The binder covers a strongly basic face of its target, the protein component of ribonuclease P from a Myxococcales bacterium. Arginines and lysines dominate this surface, and among them lies a smaller greasy patch of phenylalanine, valine and alanine. Ribonuclease P is the RNA-containing enzyme that trims precursor tRNAs.

Target sequence: MTETFPKAHRLRFRRQFLRVQRRGRRFDGQHMFLFVARDRAKGRRFGFTVSKKVGKAVTRNQVRRRLREVVRMHRSLFPMGFHYVIVARPKAAKTTFQLLKQDLLQIAQRVSS

Starting binder, a minibinder of 89 residues: MERTFTFAGRTWRIVLYEDDDIERDLYSVFGPDVLRELFGNLTVEEAFEEAEEYIKENPDEDYLTFFAFVKDENGETYFSIITVYREEE

The two are predicted to dock like this:
């Protein structure tokens, strides 16, 4: 069976967000913020949001791809049980992949502390 | 609100969800001015276009989720969770 995002899970996404009992936590990096809240589904889910100030949609999507790649390569640094929203700051579009990665990974280590 | 599109022989769906509780939590963490600046404002059409273009530029991926304030045809702005995914089989 292919590991896809089932339709039922996507529709329940909204309801599962509603079940977060605590305010989320915010972690600040140089190029992004990370918002973390408990996920009642006990999985890991990620949203990749990029400020419109970054530029055009194609540029925003390039930043999303980079951030998603860092998460994909380093899944073990993002504990299960949480929903993560990564919010890129405008300067995320003007930095290198390596600096973006270092920044996000430093933030991820602080989440597990 | 939903749309479908066909790309590379597959059907994809884009869904714009609303979630007042997550919006409230984000407001408490970032504050209203910063939140609106960080999440930006898209029209409904821009939200669909951005999701579709992501998949077309990244055809090996099977979904994306992102957040934005979305302005509809009536000028009303709401906080939306935008998800694009490949329809199952």
């Amino acid at each position: 069976m292919t590991e896809t995002f089932p339709k039922a899970h996507r529709l329940r996404f909204r309801r599962q967000f509603l079940r977060v009992q605590r305010r989320g936590r915010r972690f600040d990096g140089q190029h992004m913020f990370l918002f973390v809240a408990r996920d009642r589904a006990k999985g890991r889910r990620f949203g990749f949001t990029v400020s419109k100030k970054v530029g055009k949609a194609v540029t925003r999507n390039q930043v999303r791809r980079r951030l998603r790649e860092v998460v994909r390569m380093h899944r073990s640094l993002f504990p299960m049980g949480f929903h993560y929203v990564i919010v890129a700051r405008p300067k995320a579009a003007k930095t290198t992949f390596q600096l973006l990665k270092q920044d996000l990974l430093q933030i991820a280590q602080r989440v597990s502390s | 609100m939903e749309r479908t599109f066909t790309f590379a022989g597959r059907t994809w769906r884009i869904v714009l969800y609303e979630d007042d509780d997550i919006e409230r939590d984000l407001y408490s963490v970032f504050g209203p001015d910063v939140l609106r600046e960080l999440f930006g404002n898209l029209t409904v059409e821009e939200a669909f276009e951005e999701a579709e273009e992501y998949i077309k530029e990244n055809p090996d991926e099977d979904y994306l989720t992102f957040f934005a304030f979305v302005k509809d045809e009536n000028g009303e702005t709401y906080f939306s969770i935008i998800t694009v995914y490949r329809e199952e089989e």

In the starting model, the binder's Leu38 and Phe39 sit on the greasy patch, against the target's Phe33, Thr49, Val85 and Val87. Binder acids face the basic residues: Glu46 pairs with Lys52, Glu50 with Arg60 and Arg64, and Glu61 with Arg65 and Arg68.

Every structure and binding effect here is computed; plausible as they may be, none has been measured. Each mutant is compared with the parent, the best design so far, and replaces it only if predicted to bind better.

## Mutant 1: positions 18 and 50

The p.Glu18Asp, p.Glu50Asn variant is predicted to bind the target far less avidly than the parent. Glu18, in a loop, has no steady target contact. Glu50, on helix 3, forms salt bridges with the target's Arg60 and Arg64 and packs on Ala57. With both substitutions, the model no longer settles on a binding pose. Asn50 is neutral, so losing those charge pairs probably contributes.

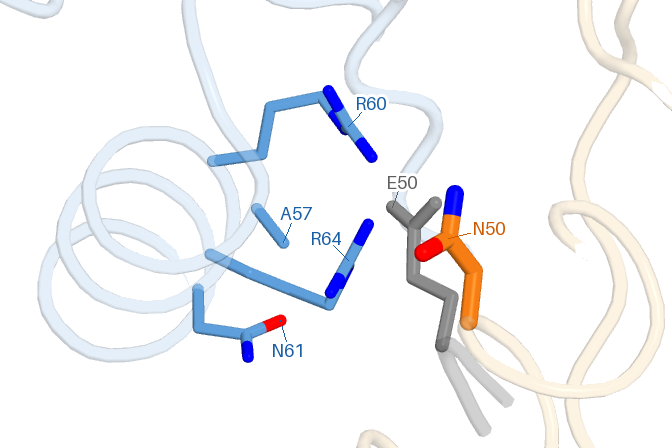
Binder p.Glu50Asn near target Ala57, Arg60, Asn61 and Arg64, with the old side chain in gray, the new one in orange and the target in blue. The close-ups each come from a single predicted structure, whose polar contacts are dashed; some don't hold up in repeat predictions, and the text doesn't count them.

## Mutant 2: positions 66 and 85

Following p.Phe66Gly and p.Tyr85His, the complex with the target is predicted to be much less stable. Phe66, on strand 4, packs on the target's Arg64, while Tyr85, on strand 5, only grazes Lys7. The mutant yields no reliable pose. Glycine has no side chain to cover Arg64, which may be part of the problem.

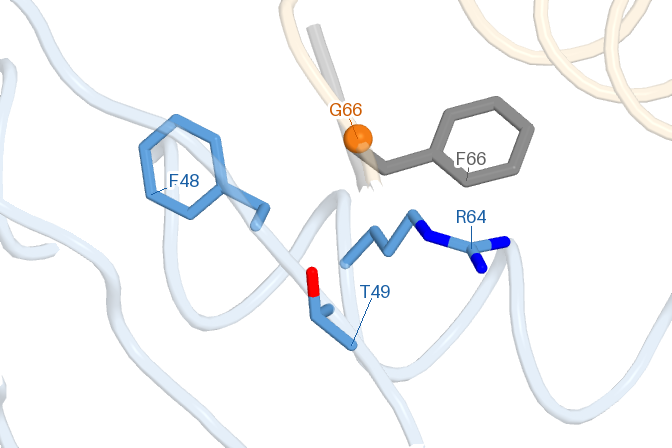
Binder p.Phe66Gly laid onto the parent's pose, near target Phe48, Thr49 and Arg64.

## Mutant 3: positions 28 and 50

Binding to the target under p.Ser28Ala and p.Glu50Gln is predicted to be severely impaired. Ser28, on helix 1, makes no steady contact in the parent. Glu50 again gives up its charge, this time to a side chain of nearly its own size, and again no dependable pose emerges. That fits a need for negative charge opposite Arg60 and Arg64, though Ser28Ala came along too.

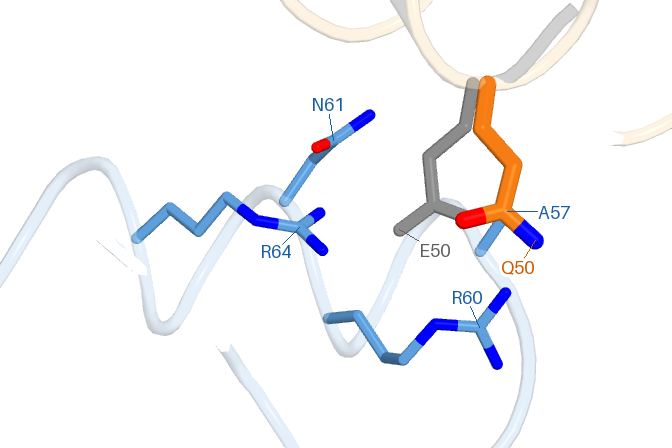
Binder p.Glu50Gln laid onto the parent's pose, near target Ala57, Arg60, Asn61 and Arg64.

## Mutant 4: positions 58 and 62

Predicted affinity class for p.Asn58Tyr with p.Asp62Thr: badly compromised. Both residues sit in the loop after helix 3. Asn58 hydrogen-bonds and packs on the target's Arg65; Asp62 lies at the edge of Arg68. The modelled complex falls apart. Threonine removes a negative charge from a basic neighborhood, a plausible cost, but the two effects can't be separated.

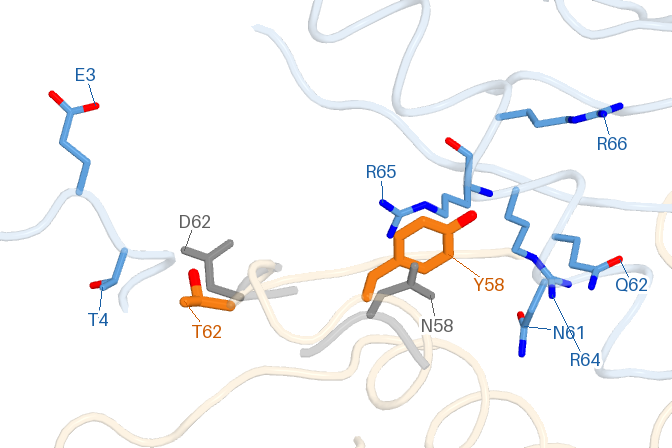
Binder p.Asn58Tyr and p.Asp62Thr laid onto the parent's pose, near target Glu3, Thr4, Asn61, Gln62, Arg64, Arg65 and Arg66.

## Mutant 5: positions 25 and 46

Engineered into the parent, the p.Asp25Phe and p.Glu46Asp mutations are predicted to loosen binding to the target dramatically. Asp25, on helix 1, packs on the target's Phe35; Glu46, on helix 3, pairs with Lys52. Afterward, neither residue can be placed with confidence. Asp46 keeps the charge but is shorter, so it may reach Lys52 less well. Phe25's share is unclear.

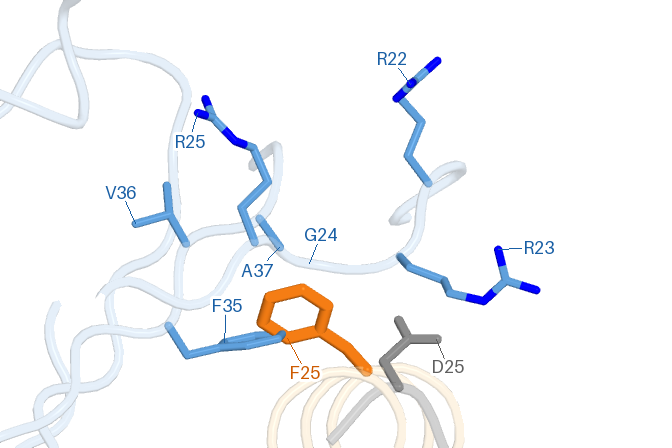
Binder p.Asp25Phe laid onto the parent's pose, near target Arg22, Arg23, Gly24, Arg25, Phe35, Val36 and Ala37.

## Mutant 6: positions 38 and 40

If we introduce p.Leu38Phe and p.Gly40Asp, what we should see, by prediction, is tighter binding. Both positions are in the loop after helix 2. Phe38 stays on the target's Phe33 and Val87 and adds Arg89, though it loses a backbone hydrogen bond with Ser51. Asp40 hydrogen-bonds Ser51 and the backbone of Lys52, where Gly40 had only brushed Lys52. The larger ring and the new polar side chain both plausibly help. The pose shifts, and Glu37 loses its salt bridge with Lys53. This mutant becomes the parent.

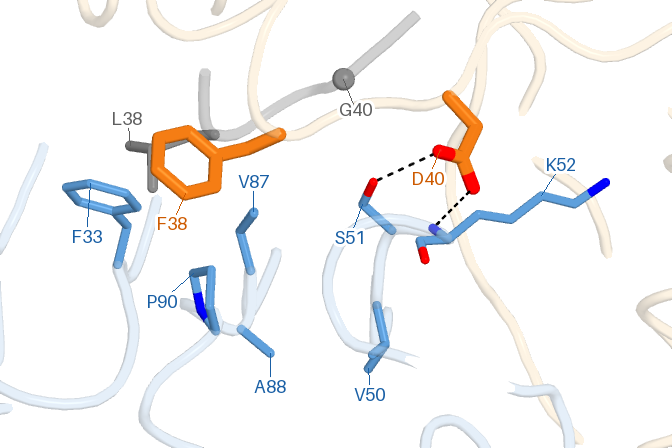
Binder p.Leu38Phe and p.Gly40Asp near target Phe33, Val50, Ser51, Lys52, Val87, Ala88 and Pro90.

## Mutant 7: positions 29 and 54

The p.Val29Ile, p.Tyr54Arg variant is expected to bind the target far less avidly than the parent. Val29, on helix 1, packs on the target's Gly24, Arg26 and Phe35. Tyr54, on helix 3, packs on Asn61 and Arg64. The mutant has no trustworthy pose. Arg54 puts positive charge beside a positive arginine, a likely source of repulsion; Val29Ile is a much milder change.

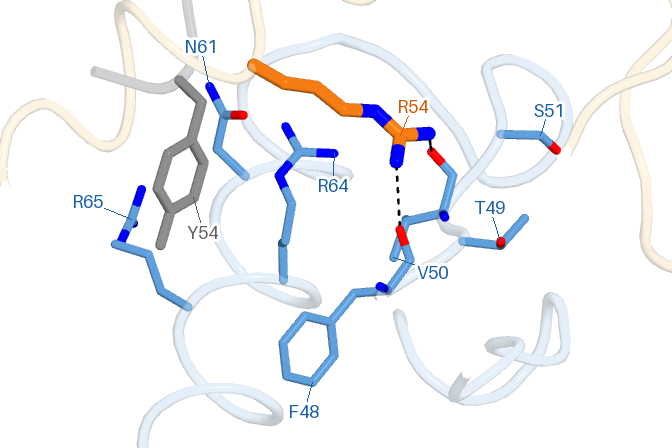
Binder p.Tyr54Arg near target Phe48, Thr49, Val50, Ser51, Asn61, Arg64 and Arg65.

## Mutant 8: positions 38 and 58

Following p.Phe38Asp and p.Asn58Ser, the complex with the target is predicted to be far less stable. Asp38 holds on to the target's Phe33 but loses Val87 and Arg89. Ser58 gives up the hydrogen bond to Arg65 and merely skims its neighbors. The pose shifts, and Asp40 loses Ser51. A charged side chain is probably a poor replacement for an aromatic ring on this greasy patch.

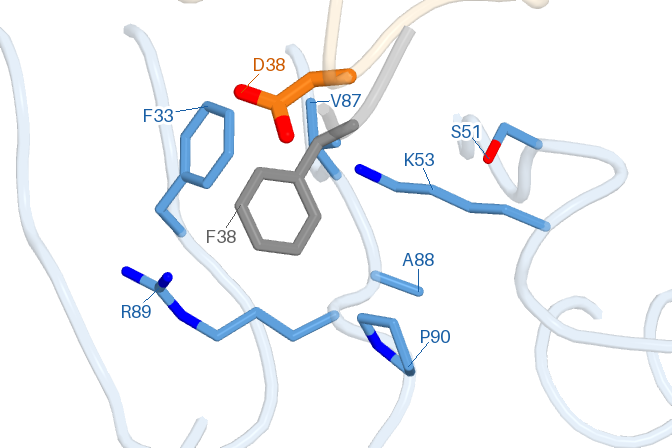
Binder p.Phe38Asp near target Phe33, Ser51, Lys53, Val87, Ala88, Arg89 and Pro90.

## Mutant 9: positions 57 and 63

Binding to the target under p.Glu57Asp and p.Tyr63Met is predicted to be improved. On helix 3, Asp57 keeps the hydrogen bond to the target's Asn61 but not the packing. On strand 4, Met63 keeps the backbone hydrogen bond to Arg68. Elsewhere, Glu61 gains a salt bridge with Arg72 but no longer packs on Arg68. These mixed changes don't clearly explain the gain. The mutant is the new parent.

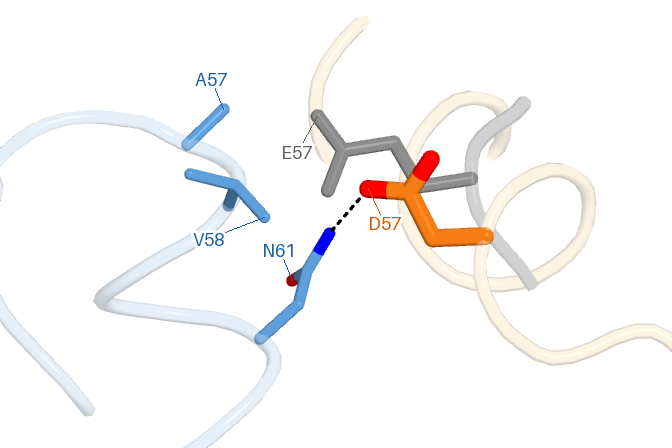
Binder p.Glu57Asp near target Ala57, Val58 and Asn61.

## Mutant 10: positions 25 and 67

Predicted affinity class for p.Asp25Gln with p.Phe67Ile: improved. Asp25 packs only on the target's Phe35. Gln25 instead packs on Arg22, Arg23, Ala37 and Arg38, and hydrogen-bonds the backbones of Gly24 and Arg38. On strand 4, Ile67 keeps its backbone bond to Thr49 and its packing on Val85, but leaves Gly47. Nearby, Asp21 gains a salt bridge with Arg22, and Tyr17 a hydrogen bond to Arg45. Glutamine's longer polar side chain plausibly suits this site. This mutant takes over as parent.

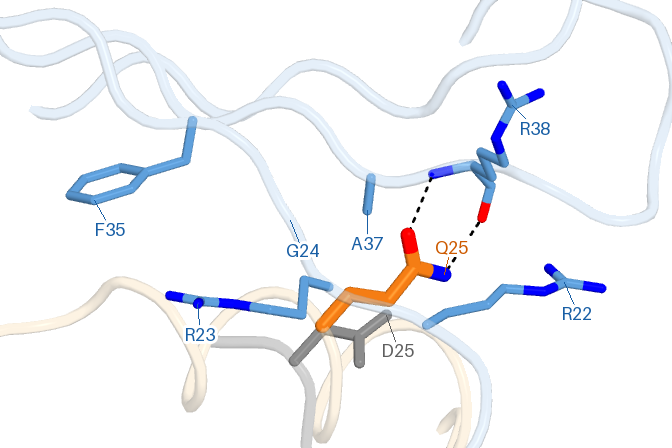
Binder p.Asp25Gln near target Arg22, Arg23, Gly24, Phe35, Ala37 and Arg38.

## Mutant 11: positions 38 and 66

Engineered into the parent, the p.Phe38Trp and p.Phe66Gln mutations are predicted to loosen binding to the target greatly. Trp38 touches the same residues as Phe38: Phe33, Val87, Arg89 and Pro90. Gln66 even gains a hydrogen bond to Arg64. Yet Ser28 loses its backbone bond to Arg23, and Glu50 its packing on Arg64. The contacts don't account for so large a drop.

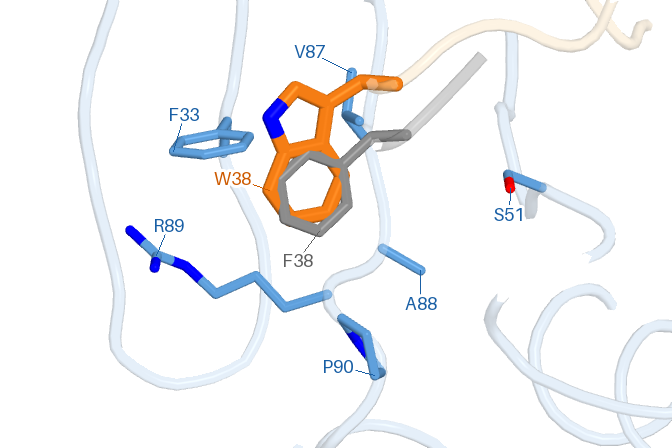
Binder p.Phe38Trp near target Phe33, Ser51, Val87, Ala88, Arg89 and Pro90.

## Mutant 12: positions 38 and 63

If we introduce p.Phe38Leu and p.Met63Tyr, what we should see, by prediction, is looser binding. Leu38 keeps the target's Phe33 and Val87 but loses Arg89 and Pro90, consistent with its smaller, non-aromatic side chain. Tyr63 preserves the backbone bond to Arg68. Ser28 also loses its contacts with Arg23 and Gly24.

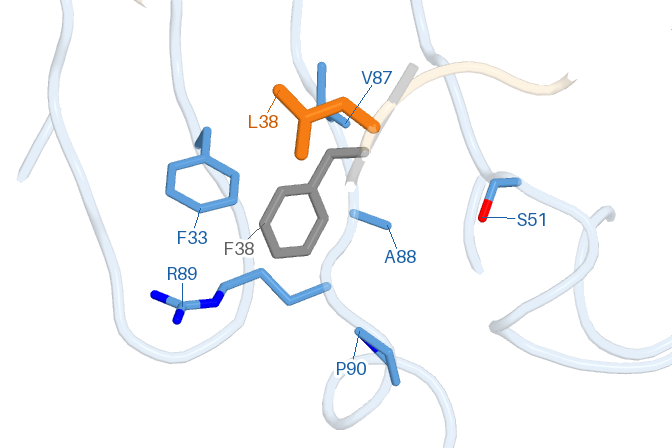
Binder p.Phe38Leu near target Phe33, Ser51, Val87, Ala88, Arg89 and Pro90.

## Mutant 13: positions 21 and 57

The p.Asp21Gln, p.Asp57Trp variant is predicted to bind the target less avidly than the parent. On helix 1, neutral Gln21 trades the salt bridge with Arg22 for a hydrogen bond to Arg40. On helix 3, Trp57 packs on Val58 and Asn61 but loses the hydrogen bond to Asn61. Losing an acid at both positions probably hurts on such a basic surface.

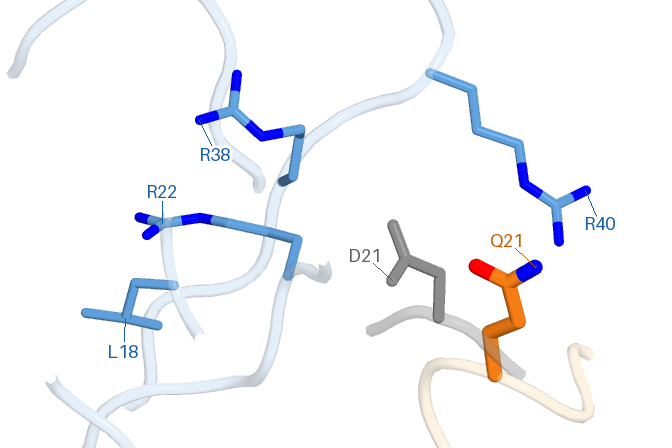
Binder p.Asp21Gln near target Leu18, Arg22, Arg38 and Arg40.

## Mutant 14: positions 25 and 29

Following p.Gln25Ser and p.Val29Arg, the complex with the target is predicted to be much less stable. Ser25 keeps Ala37 and the backbone of Arg38, but loses Arg22, Arg23 and Gly24. Arg29 holds only Gly24, giving up Arg25, Arg26 and Phe35. The pose shifts. Adding positive charge beside target arginines is a likely penalty.

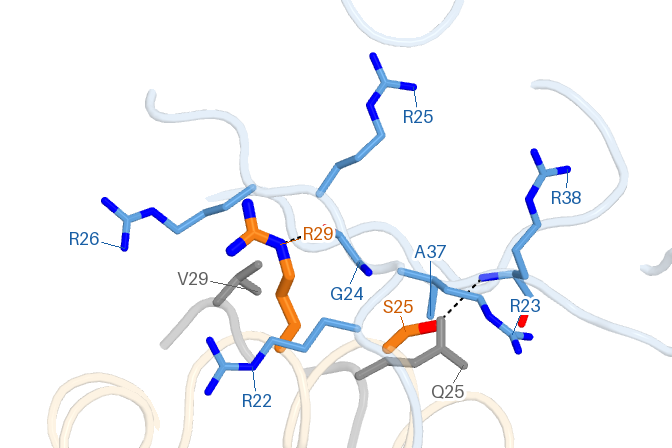
Binder p.Gln25Ser and p.Val29Arg near target Arg22, Arg23, Gly24, Arg25, Arg26, Ala37 and Arg38.

## Mutant 15: positions 61 and 63

Binding to the target under p.Glu61Lys and p.Met63Tyr is predicted to be drastically impaired. Glu61, in the loop before strand 4, forms a salt bridge with the target's Arg68, and Met63 bonds to the same arginine through its backbone. No convincing pose survives. Lys61 would turn attraction into repulsion, the likeliest reason.

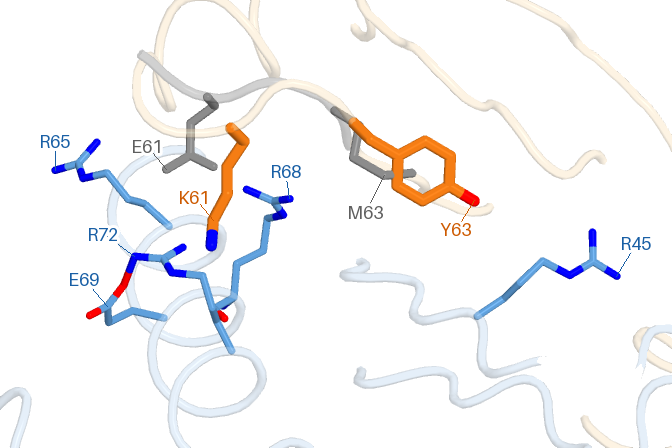
Binder p.Glu61Lys and p.Met63Tyr laid onto the parent's pose, near target Arg45, Arg65, Arg68, Glu69 and Arg72.

## Mutant 16: positions 64 and 66

Predicted affinity class for p.Leu64Trp with p.Phe66Thr: compromised. On strand 4, Trp64 stays on the target's Arg64 but loses Phe48, perhaps because its bulk fits less well. Thr66 gains hydrogen bonds to Thr49 and the backbone of Phe48, evidently not enough to compensate.

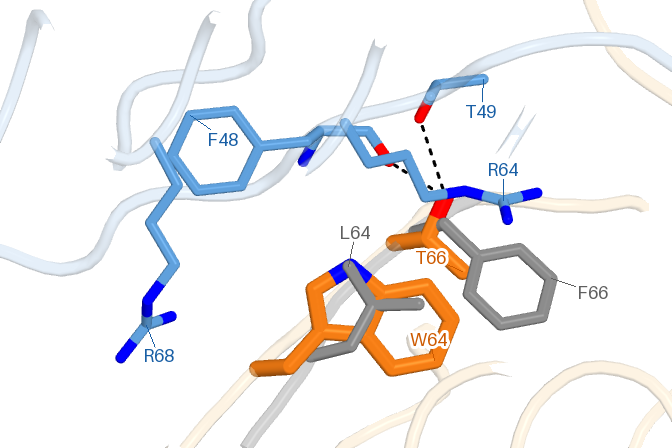
Binder p.Leu64Trp and p.Phe66Thr near target Phe48, Thr49, Arg64 and Arg68.

## The best design

The overall best is mutant 10, which carries Gln25, Phe38, Asp40, Asp57, Met63 and Ile67. It is predicted to bind far better than the starting design.

Final binder sequence: MERTFTFAGRTWRIVLYEDDDIERQLYSVFGPDVLREFFDNLTVEEAFEEAEEYIKDNPDEDMLTFIAFVKDENGETYFSIITVYREEE

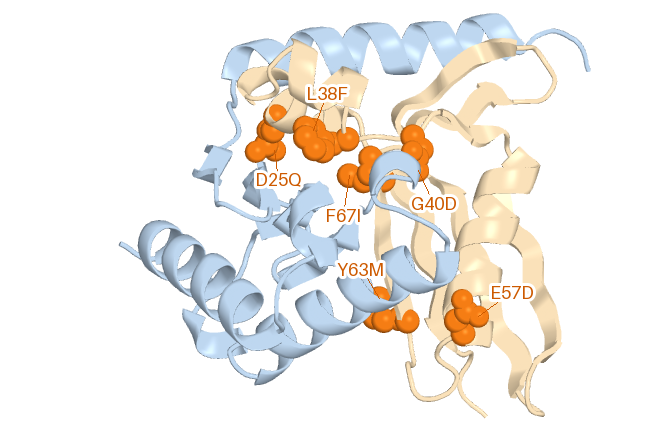
The whole final complex, with the target in pale blue, the binder in pale orange and the side chains that differ from the start as orange spheres.

## What this target wants from a binder

The predictions favor acids opposite the target's basic residues. Glu50 faces Arg60 and Arg64, and both neutral replacements fail badly. Glu61 faces Arg68, Asp21 faces Arg22, and Asp40 reaches Ser51 and Lys52. New positive charge is best avoided: Arg54, Arg29 and Lys61 all appear in mutants that do much worse.

Acid is not the answer everywhere. Position 38 favors phenylalanine against Phe33, Val87, Arg89 and Pro90; mutants with aspartate, leucine or tryptophan there all do worse. Position 25 favors glutamine over aspartate, phenylalanine or serine. Val29, Leu64 and Phe66 look best left alone, though Phe66's few contacts don't show why.

Asp57 and Met63 arrived together, as did Gln25 and Ile67, so their separate shares remain unknown. Indeed, every mutant here carries two substitutions, which makes each of these lessons a lead to test one change at a time.